Designing a minibinder against a DUF86 domain-containing protein

The target is a DUF86 domain-containing protein from Planctomycetota, possibly just one domain of it. The site is a mostly helical surface in the second half of the chain, with both charged and nonpolar side chains.

Target sequence: MPRSEAQRLQDMRDACERIAGFLAGMDVDAFRADQRTIRAVLYDLVVLGEAAKGISPETRARFPHVPWKAVAGMKDVATHQYHGIMLELVWETVTVRVPELLRALT

Starting minibinder, 70 residues: NPSAEEAELKDIGSKVSLAYYLAMENENEDKDKIDERIRSFEDTIKTSTNPAVISMARFGKSLLEDLRDQ

The two are predicted to dock like this:
Amino acid sequence: MPRSEAQRLQDMRDACERIAGFLAGMDVDAFRADQRTIRAVLYDLVVLGEAAKGISPETRARFPHVPWKAVAGMKDVATHQYHGIMLELVWETVTVRVPELLRALT
Amino acid sequence: NPSAEEAELKDIGSKVSLAYYLAMENENEDKDKIDERIRSFEDTIKTSTNPAVISMARFGKSLLEDLRDQ
């Protein structure tokens, strides 16, 4: 059965919560050195982006403070991460933007 | 001294990070400035021989086109 938009919104909230858990007690230097955490975070950015792409314009209008196009682009941030070149963008996204997104979706 | 490849990747990474920041903040940047940044990405797509740089430039361009067209 296809996933509903409610299920996609829940997938987004769950991914935000997992990312917060992965990063607990971590600074950017620890993050940069922790390839397992980086990979886990990048995977959940893909989950966020894919789920956001499946949300209709009507449902997006219910969450006007969510920057839907940029959230959908989180998959592209993750998949264009060549040799850690965009790692500072990843760090800002997951420590600043993802918590803001979770609040906006709750 | 970083290699020419590494320098090119860092340059495009900075430009894409700015484009992503503008899109995430939904910044009301001057359309002429947005077009200038888009042309910079287009130039990179035309001139770079590095597939990763081209891919990043296409992503940055796409973000700014969406921002401009809102």

Nothing here is measured: every structure and binding effect is a computational prediction. The starting design has no reliable bound pose. Each candidate is made from the best design so far, the incumbent, and compared with it. Mutations are always in the binder.

1. Is N1->S predicted to enhance affinity, reduce it or leave it alone? It is neutral, and the starting design stays. Exchanging one small polar residue for another in the terminal loop leaves the binder without a dependable pose.

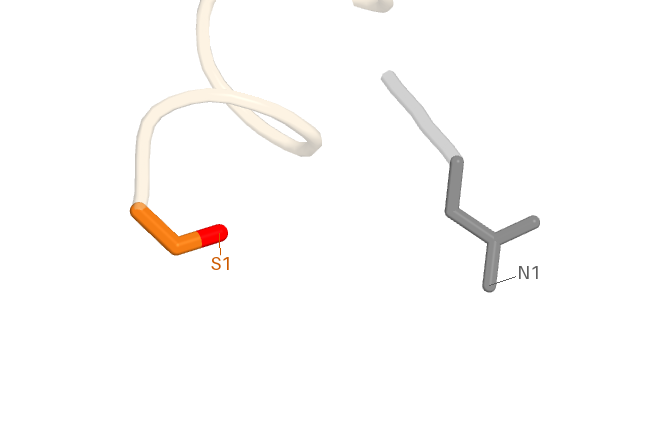
N1->S, with the old binder laid onto the new pose and no target residue near enough to draw; close-ups show old side chains in gray, new ones in orange and target residues in blue. Here and below, any dashes link polar atoms that lie close in one sampled model; the text counts only contacts that most of the models share.

2. Does F59->H retain, exceed or fall short of the incumbent's predicted binding? It falls short and is dropped. Histidine makes this helix 3 ring smaller and more polar, but neither version docks reliably, so contacts cannot explain the loss.

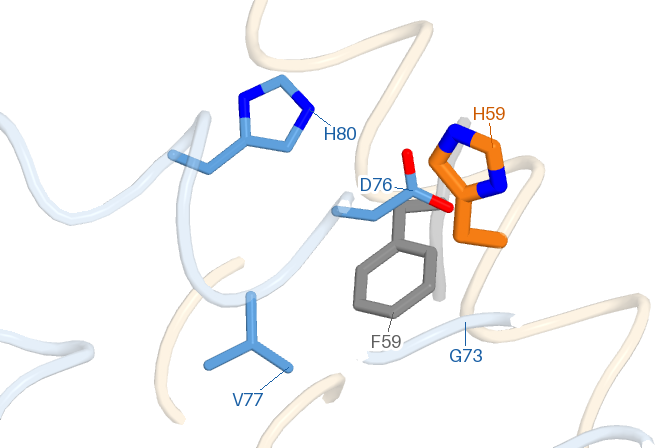
F59->H, with target G73, D76, V77 and H80.

3. How does modelled binding respond to A23->L/A52->G/Q70->N? It improves, and this candidate becomes the incumbent. A credible pose appears, with L23 of helix 1 resting against target K69 and A70. G52 in helix 3 only grazes target Y82, and N70 in the end loop grazes target K69. Leucine's longer nonpolar reach is a plausible cause, but the three mutations share the credit.

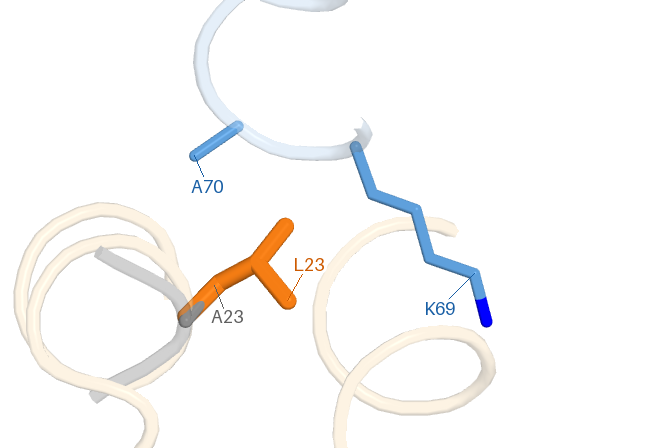
A23->L, with target K69 and A70.

4. Is D66->E expected to bind more strongly than the incumbent? No, more weakly, and it is set aside. D66 in helix 3 lies against target K69; with glutamate, the pose becomes uncertain. Since the charge is unchanged, the added length may be the trouble.

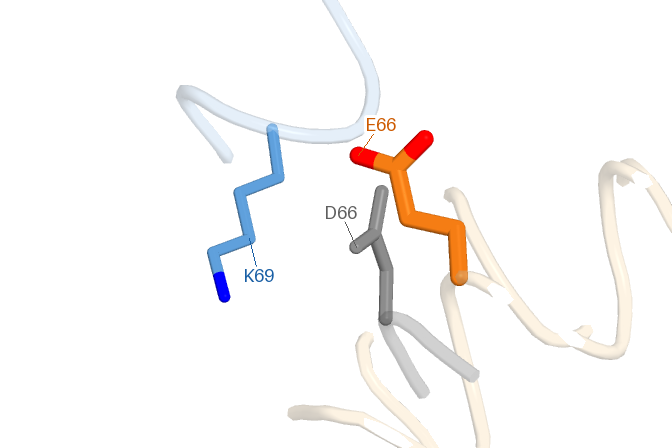
D66->E, with target K69.

5. Does S17->I/L23->W raise, lower or preserve predicted affinity? It lowers it, so the incumbent stands. In helix 1, S17 only brushes target M86 and L89, while L23 sits against target K69 and A70. With both enlarged, no clear pose remains. Tryptophan may crowd its place, though isoleucine could also be responsible.

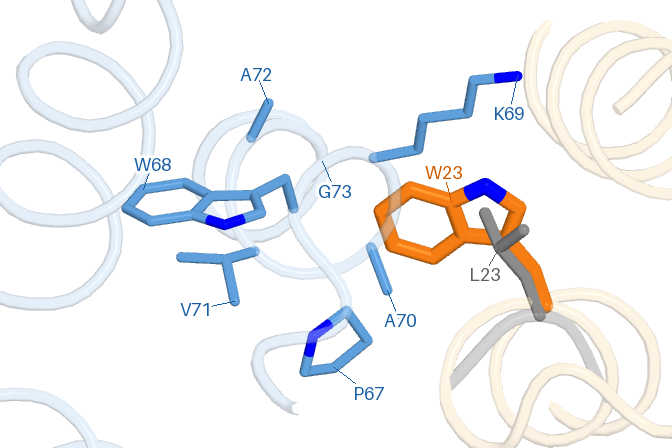
L23->W laid onto the earlier design's pose, with target residues P67 through G73.

6. Does Y20->R match, beat or trail the incumbent in modelled binding? It trails and is discarded. Y20 in helix 1 lies against target A70, V77 and L89 and hydrogen-bonds to the backbone of A70. Arginine leaves the docking unresolved, probably because a flexible, charged side chain suits these nonpolar neighbours poorly.

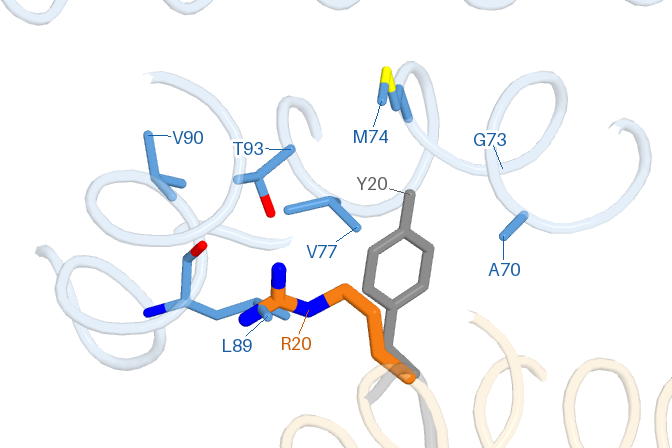
Y20->R laid onto the earlier design's pose, with target residues including A70, V77 and L89.

7. What happens to predicted binding with E25->D? It improves greatly, giving a new incumbent. Both acids form a salt bridge from helix 1 to target R97. The differences lie nearby: binder Y20 now meets target G73, and binder Y21 meets target L89 and E92. The shorter acid may let the helix settle closer while keeping the charge pair.

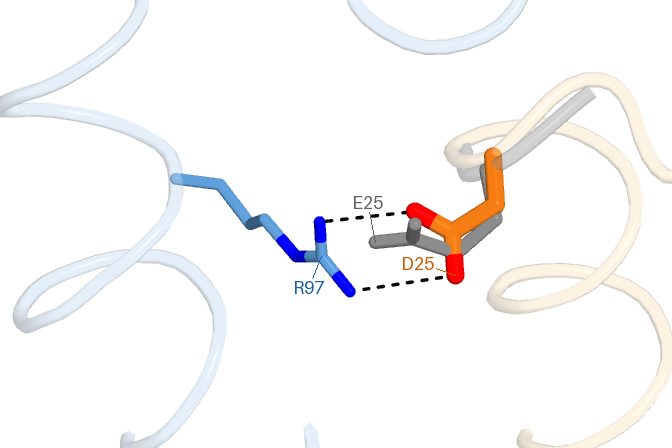
E25->D, with target R97.

8. With D25 in place, is Y20->R computed to be the stronger binder? No, it is far weaker and is again discarded. The tyrosine now covers target G73 as well as A70, V77 and L89, keeping its backbone hydrogen bond. Arginine once more gives no trustworthy pose, suggesting that the improved interface still depends on this ring.

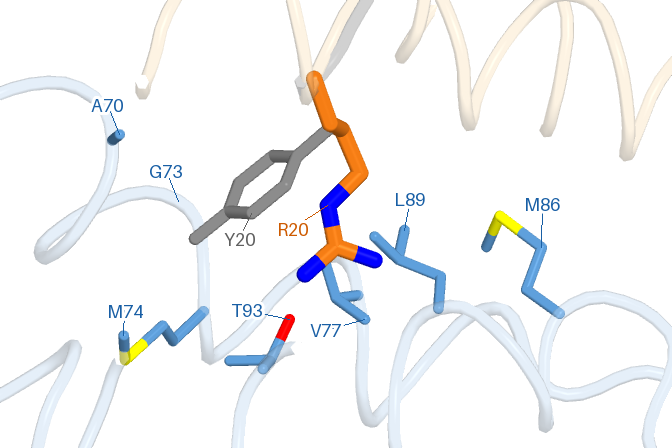
Y20->R laid onto the earlier design's pose, with target residues including A70, G73, V77 and L89.

9. Is S17->E/Y21->M/F59->S favorable, unfavorable or neutral for predicted affinity? Strongly unfavorable, so none is kept. Binder positions 17 and 21 still touch target L89, but methionine lacks tyrosine's contact with target E92. Serine gives up F59's packing on target V77 and hydrogen-bonds to target D76 and H80. Binder L9 and Y20 also gain contacts. Lost aromatic packing, or an acid beside L89, may outweigh these additions; the causes cannot be separated.

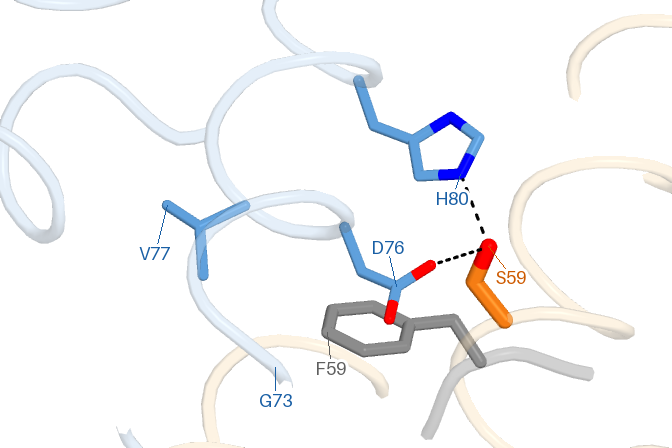
F59->S, with target G73, D76, V77 and H80.

10. Does L23->A/D25->W hold, surpass or fall below the incumbent's expected binding? It falls far below and is dropped. The pair removes both the leucine against target K69 and A70 and the acid paired with target R97, and the pose becomes unreliable. Either loss could be enough.

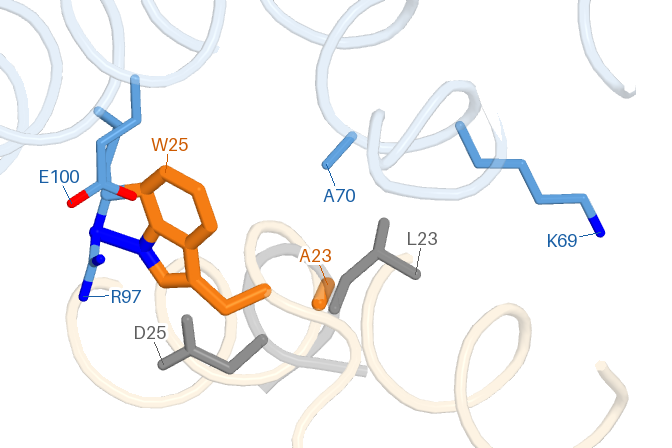
L23->A/D25->W, with target K69, A70, R97 and E100.

11. How does D66->T affect modelled binding? It improves it, and the candidate takes over as incumbent. Where aspartate lay against target K69, threonine packs against target A72 and hydrogen-bonds to target D76. The pose shifts: binder Y20 trades its bond to target A70 for bonds to the backbone and side chain of target T93, and reaches target E92. Binder V16 and S17 let go of target M86 and L89. A short, neutral hydroxyl residue probably suits the vicinity of D76 better than either acid.

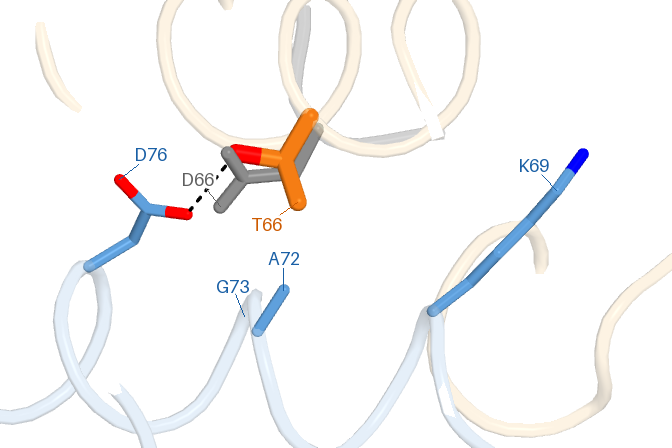
D66->T, with the old binder laid onto the new pose and target K69, A72, G73 and D76.

12. Is Y20->W a stronger binder in the prediction? No, much weaker, and tyrosine stays. Tryptophan spreads over target A70, G73, M74, V77 and L89 and still bonds to target T93, but loses the bond to its backbone. The binder shifts, gaining some helix 1 contacts while separating L23 from target K69, T66 from target A72, and S62 from its bond to target D76. The larger ring seems to gain local packing at its neighbours' expense.

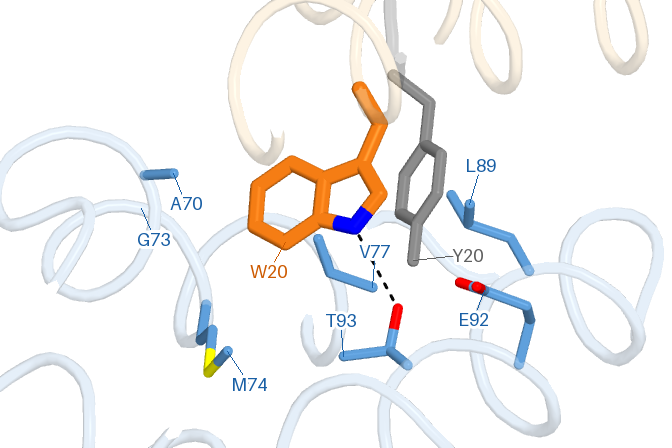
Y20->W, with target residues including M74, V77, L89 and T93.

13. Does M56->L/R58->E/T66->S increase, decrease or maintain computed affinity? It decreases it, leaving the incumbent in place. Along helix 3, position 56 still packs against target I85 and M86, and 58 still skims target H80. Serine keeps the bond to target D76 but loses target A72, which binder N70 picks up. Threonine's missing methyl group is a reasonable suspect, although it is not tested alone.

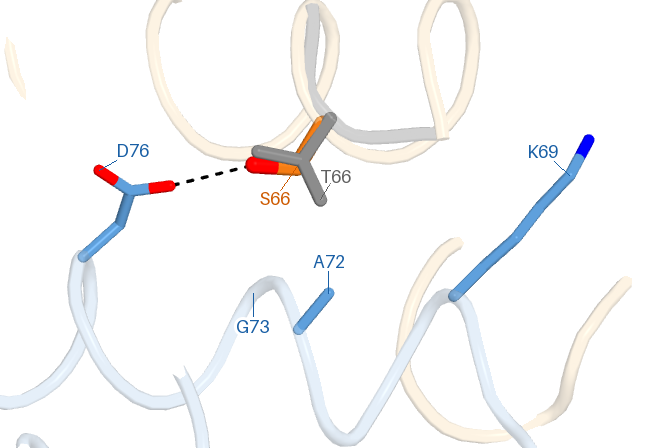
T66->S, with target K69, A72, G73 and D76.

14. Does N26->D/L67->K equal, exceed or fall short of the incumbent's predicted binding? It falls far short and is not kept. Loop residue N26 lightly touches target K69, and L67 in helix 3 hydrogen-bonds to that lysine through backbone. Neither replacement holds a lasting target contact. K67 may repel the target lysine or disturb the binder's own packing, but D26 could contribute too.

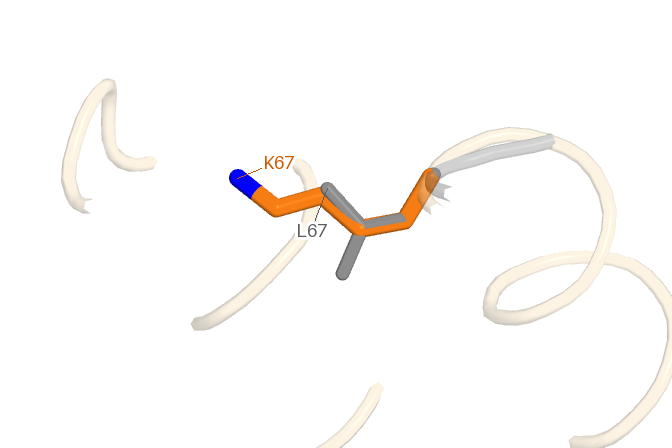
L67->K, with the old binder laid onto the new pose and no target residue near enough to draw.

15. What does M56->Q/F59->A do to expected binding? It improves it, and both mutations carry forward. Glutamine keeps methionine's packing against target I85 and M86. F59 touches target D76, V77, H80, M86 and L89, whereas alanine keeps only M86. Yet binder L23, S55 and S62 gain packing on target G73, Q81 and D76 respectively, while binder M24 leaves target R97. Less bulk may let the helices seat better. Still, neither mutation is isolated, and the earlier candidate with a small serine at 59 fared badly.

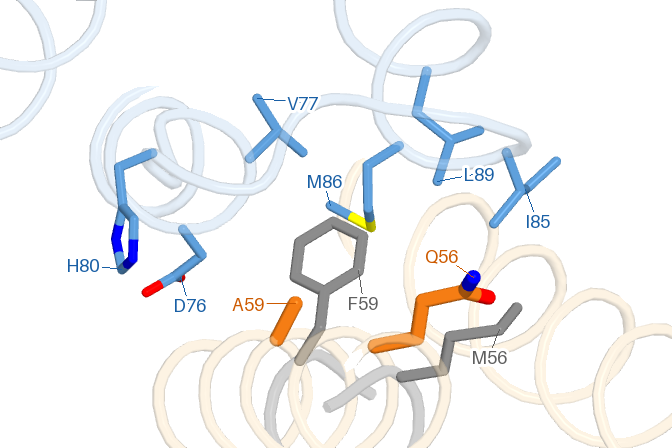
M56->Q/F59->A, with target D76, V77, H80, I85, M86 and L89.

16. Is Y20->L/S62->R predicted to bind more tightly? No, far more weakly, so the incumbent remains. Leucine cannot make tyrosine's hydrogen bonds to target T93, and arginine replaces the small helix 3 serine bonded to target D76. Arginine could in principle pair with that acid, but no convincing pose emerges. Either mutation may be responsible.

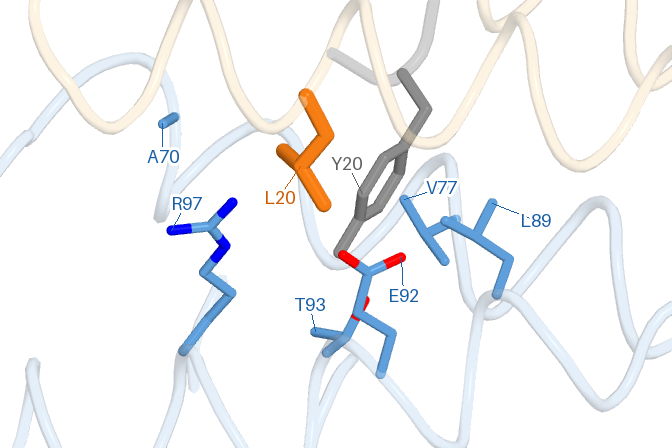
Y20->L, with target residues including V77, L89, E92 and T93.

17. Does N50->F enhance, reduce or preserve modelled affinity? It leaves it about the same and is not adopted. This loop position makes no persistent target contact as either residue, so the new ring apparently has nothing to bind.

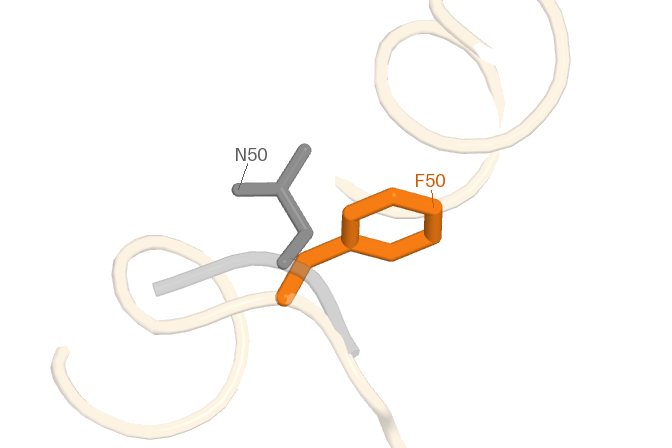
N50->F, with no target residue near enough to draw.

18. Does Y21->F/L23->W retain, exceed or fall below the incumbent's computed binding? It falls far below and is dropped. Y21 now only brushes target E92 and R97, while L23 fits against target K69, A70 and G73. The candidate has no secure pose. Both candidates carrying W23 lose their docking, which suggests crowding, though each has a second mutation.

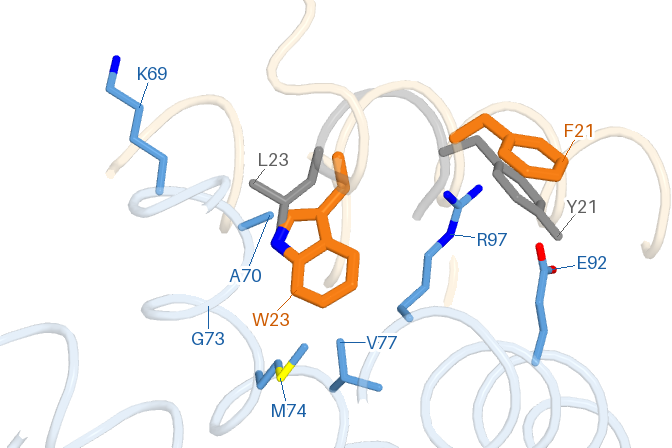
Y21->F/L23->W, with target residues including K69, A70, G73, E92 and R97.

19. How does predicted binding change with N70->R? It is greatly impaired, and asparagine stays. Binder N70 makes only glancing contact with target K69 and A72, yet arginine leaves the pose in doubt. Repulsion from the lysine is possible, but such faint contacts hardly explain so large a loss.

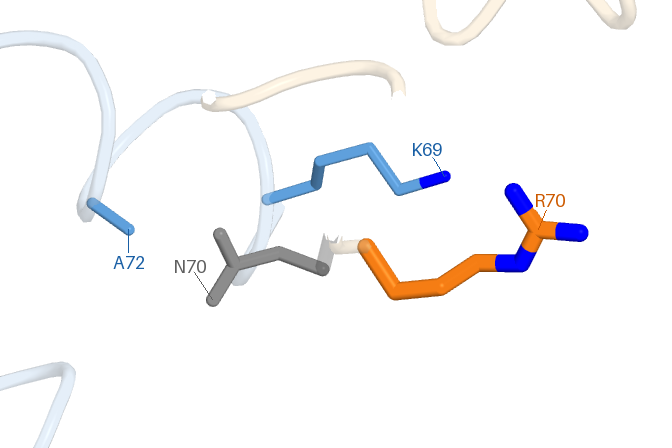
N70->R laid onto the earlier design's pose, with target K69 and A72.

The best design overall is candidate 15, carrying A23->L/E25->D/A52->G/M56->Q/F59->A/D66->T/Q70->N. It is predicted to bind far better than the start, with a confidently modelled interface.

Final sequence: NPSAEEAELKDIGSKVSLAYYLLMDNENEDKDKIDERIRSFEDTIKTSTNPGVISQARAGKSLLETLRDN

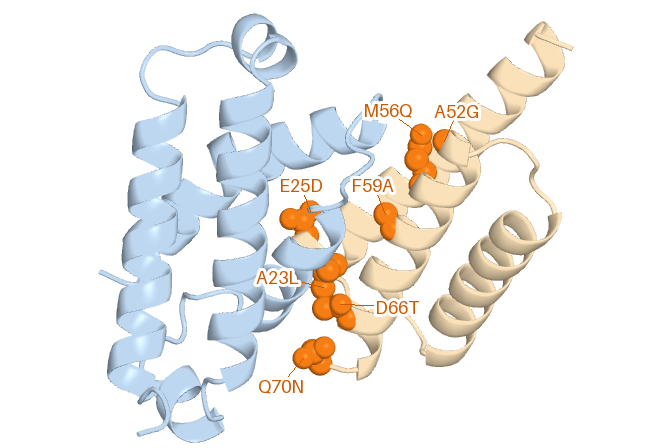
The final complex, with the target in pale blue, the binder in pale orange and side chains that differ from the start as orange spheres.

What, then, does this target want? On binder helix 1, the predictions favor tyrosine at 20, with its ring against target V77, L89 and E92 and its hydrogen bonds to target T93. They favor medium-sized nonpolar residues beside it: L23 against target K69, A70 and G73, and the unchanged M24 against target A70 and M74. Position 25 does best with a short acid paired to target R97.

On binder helix 3, they favor small hydroxyl residues around target D76. S62 bonds to it, with L63 packed alongside, while T66 bonds to target K75 and D76 and covers target A72 and G73. L67 holds target K69 through a backbone hydrogen bond. Further back, Q56 and A59, favored as a pair, share the patch at target I85 and M86, and S55 meets target Q81.

The predictions discourage arginine or tryptophan at binder position 20, acids at 66 and arginine at 70. Less certainly, since these come only in combinations, they discourage tryptophan at 23, arginine at 62 and lysine at 67. Throughout, they favor side chains that let both helices sit against the target together, even when a bulkier residue would touch more of it.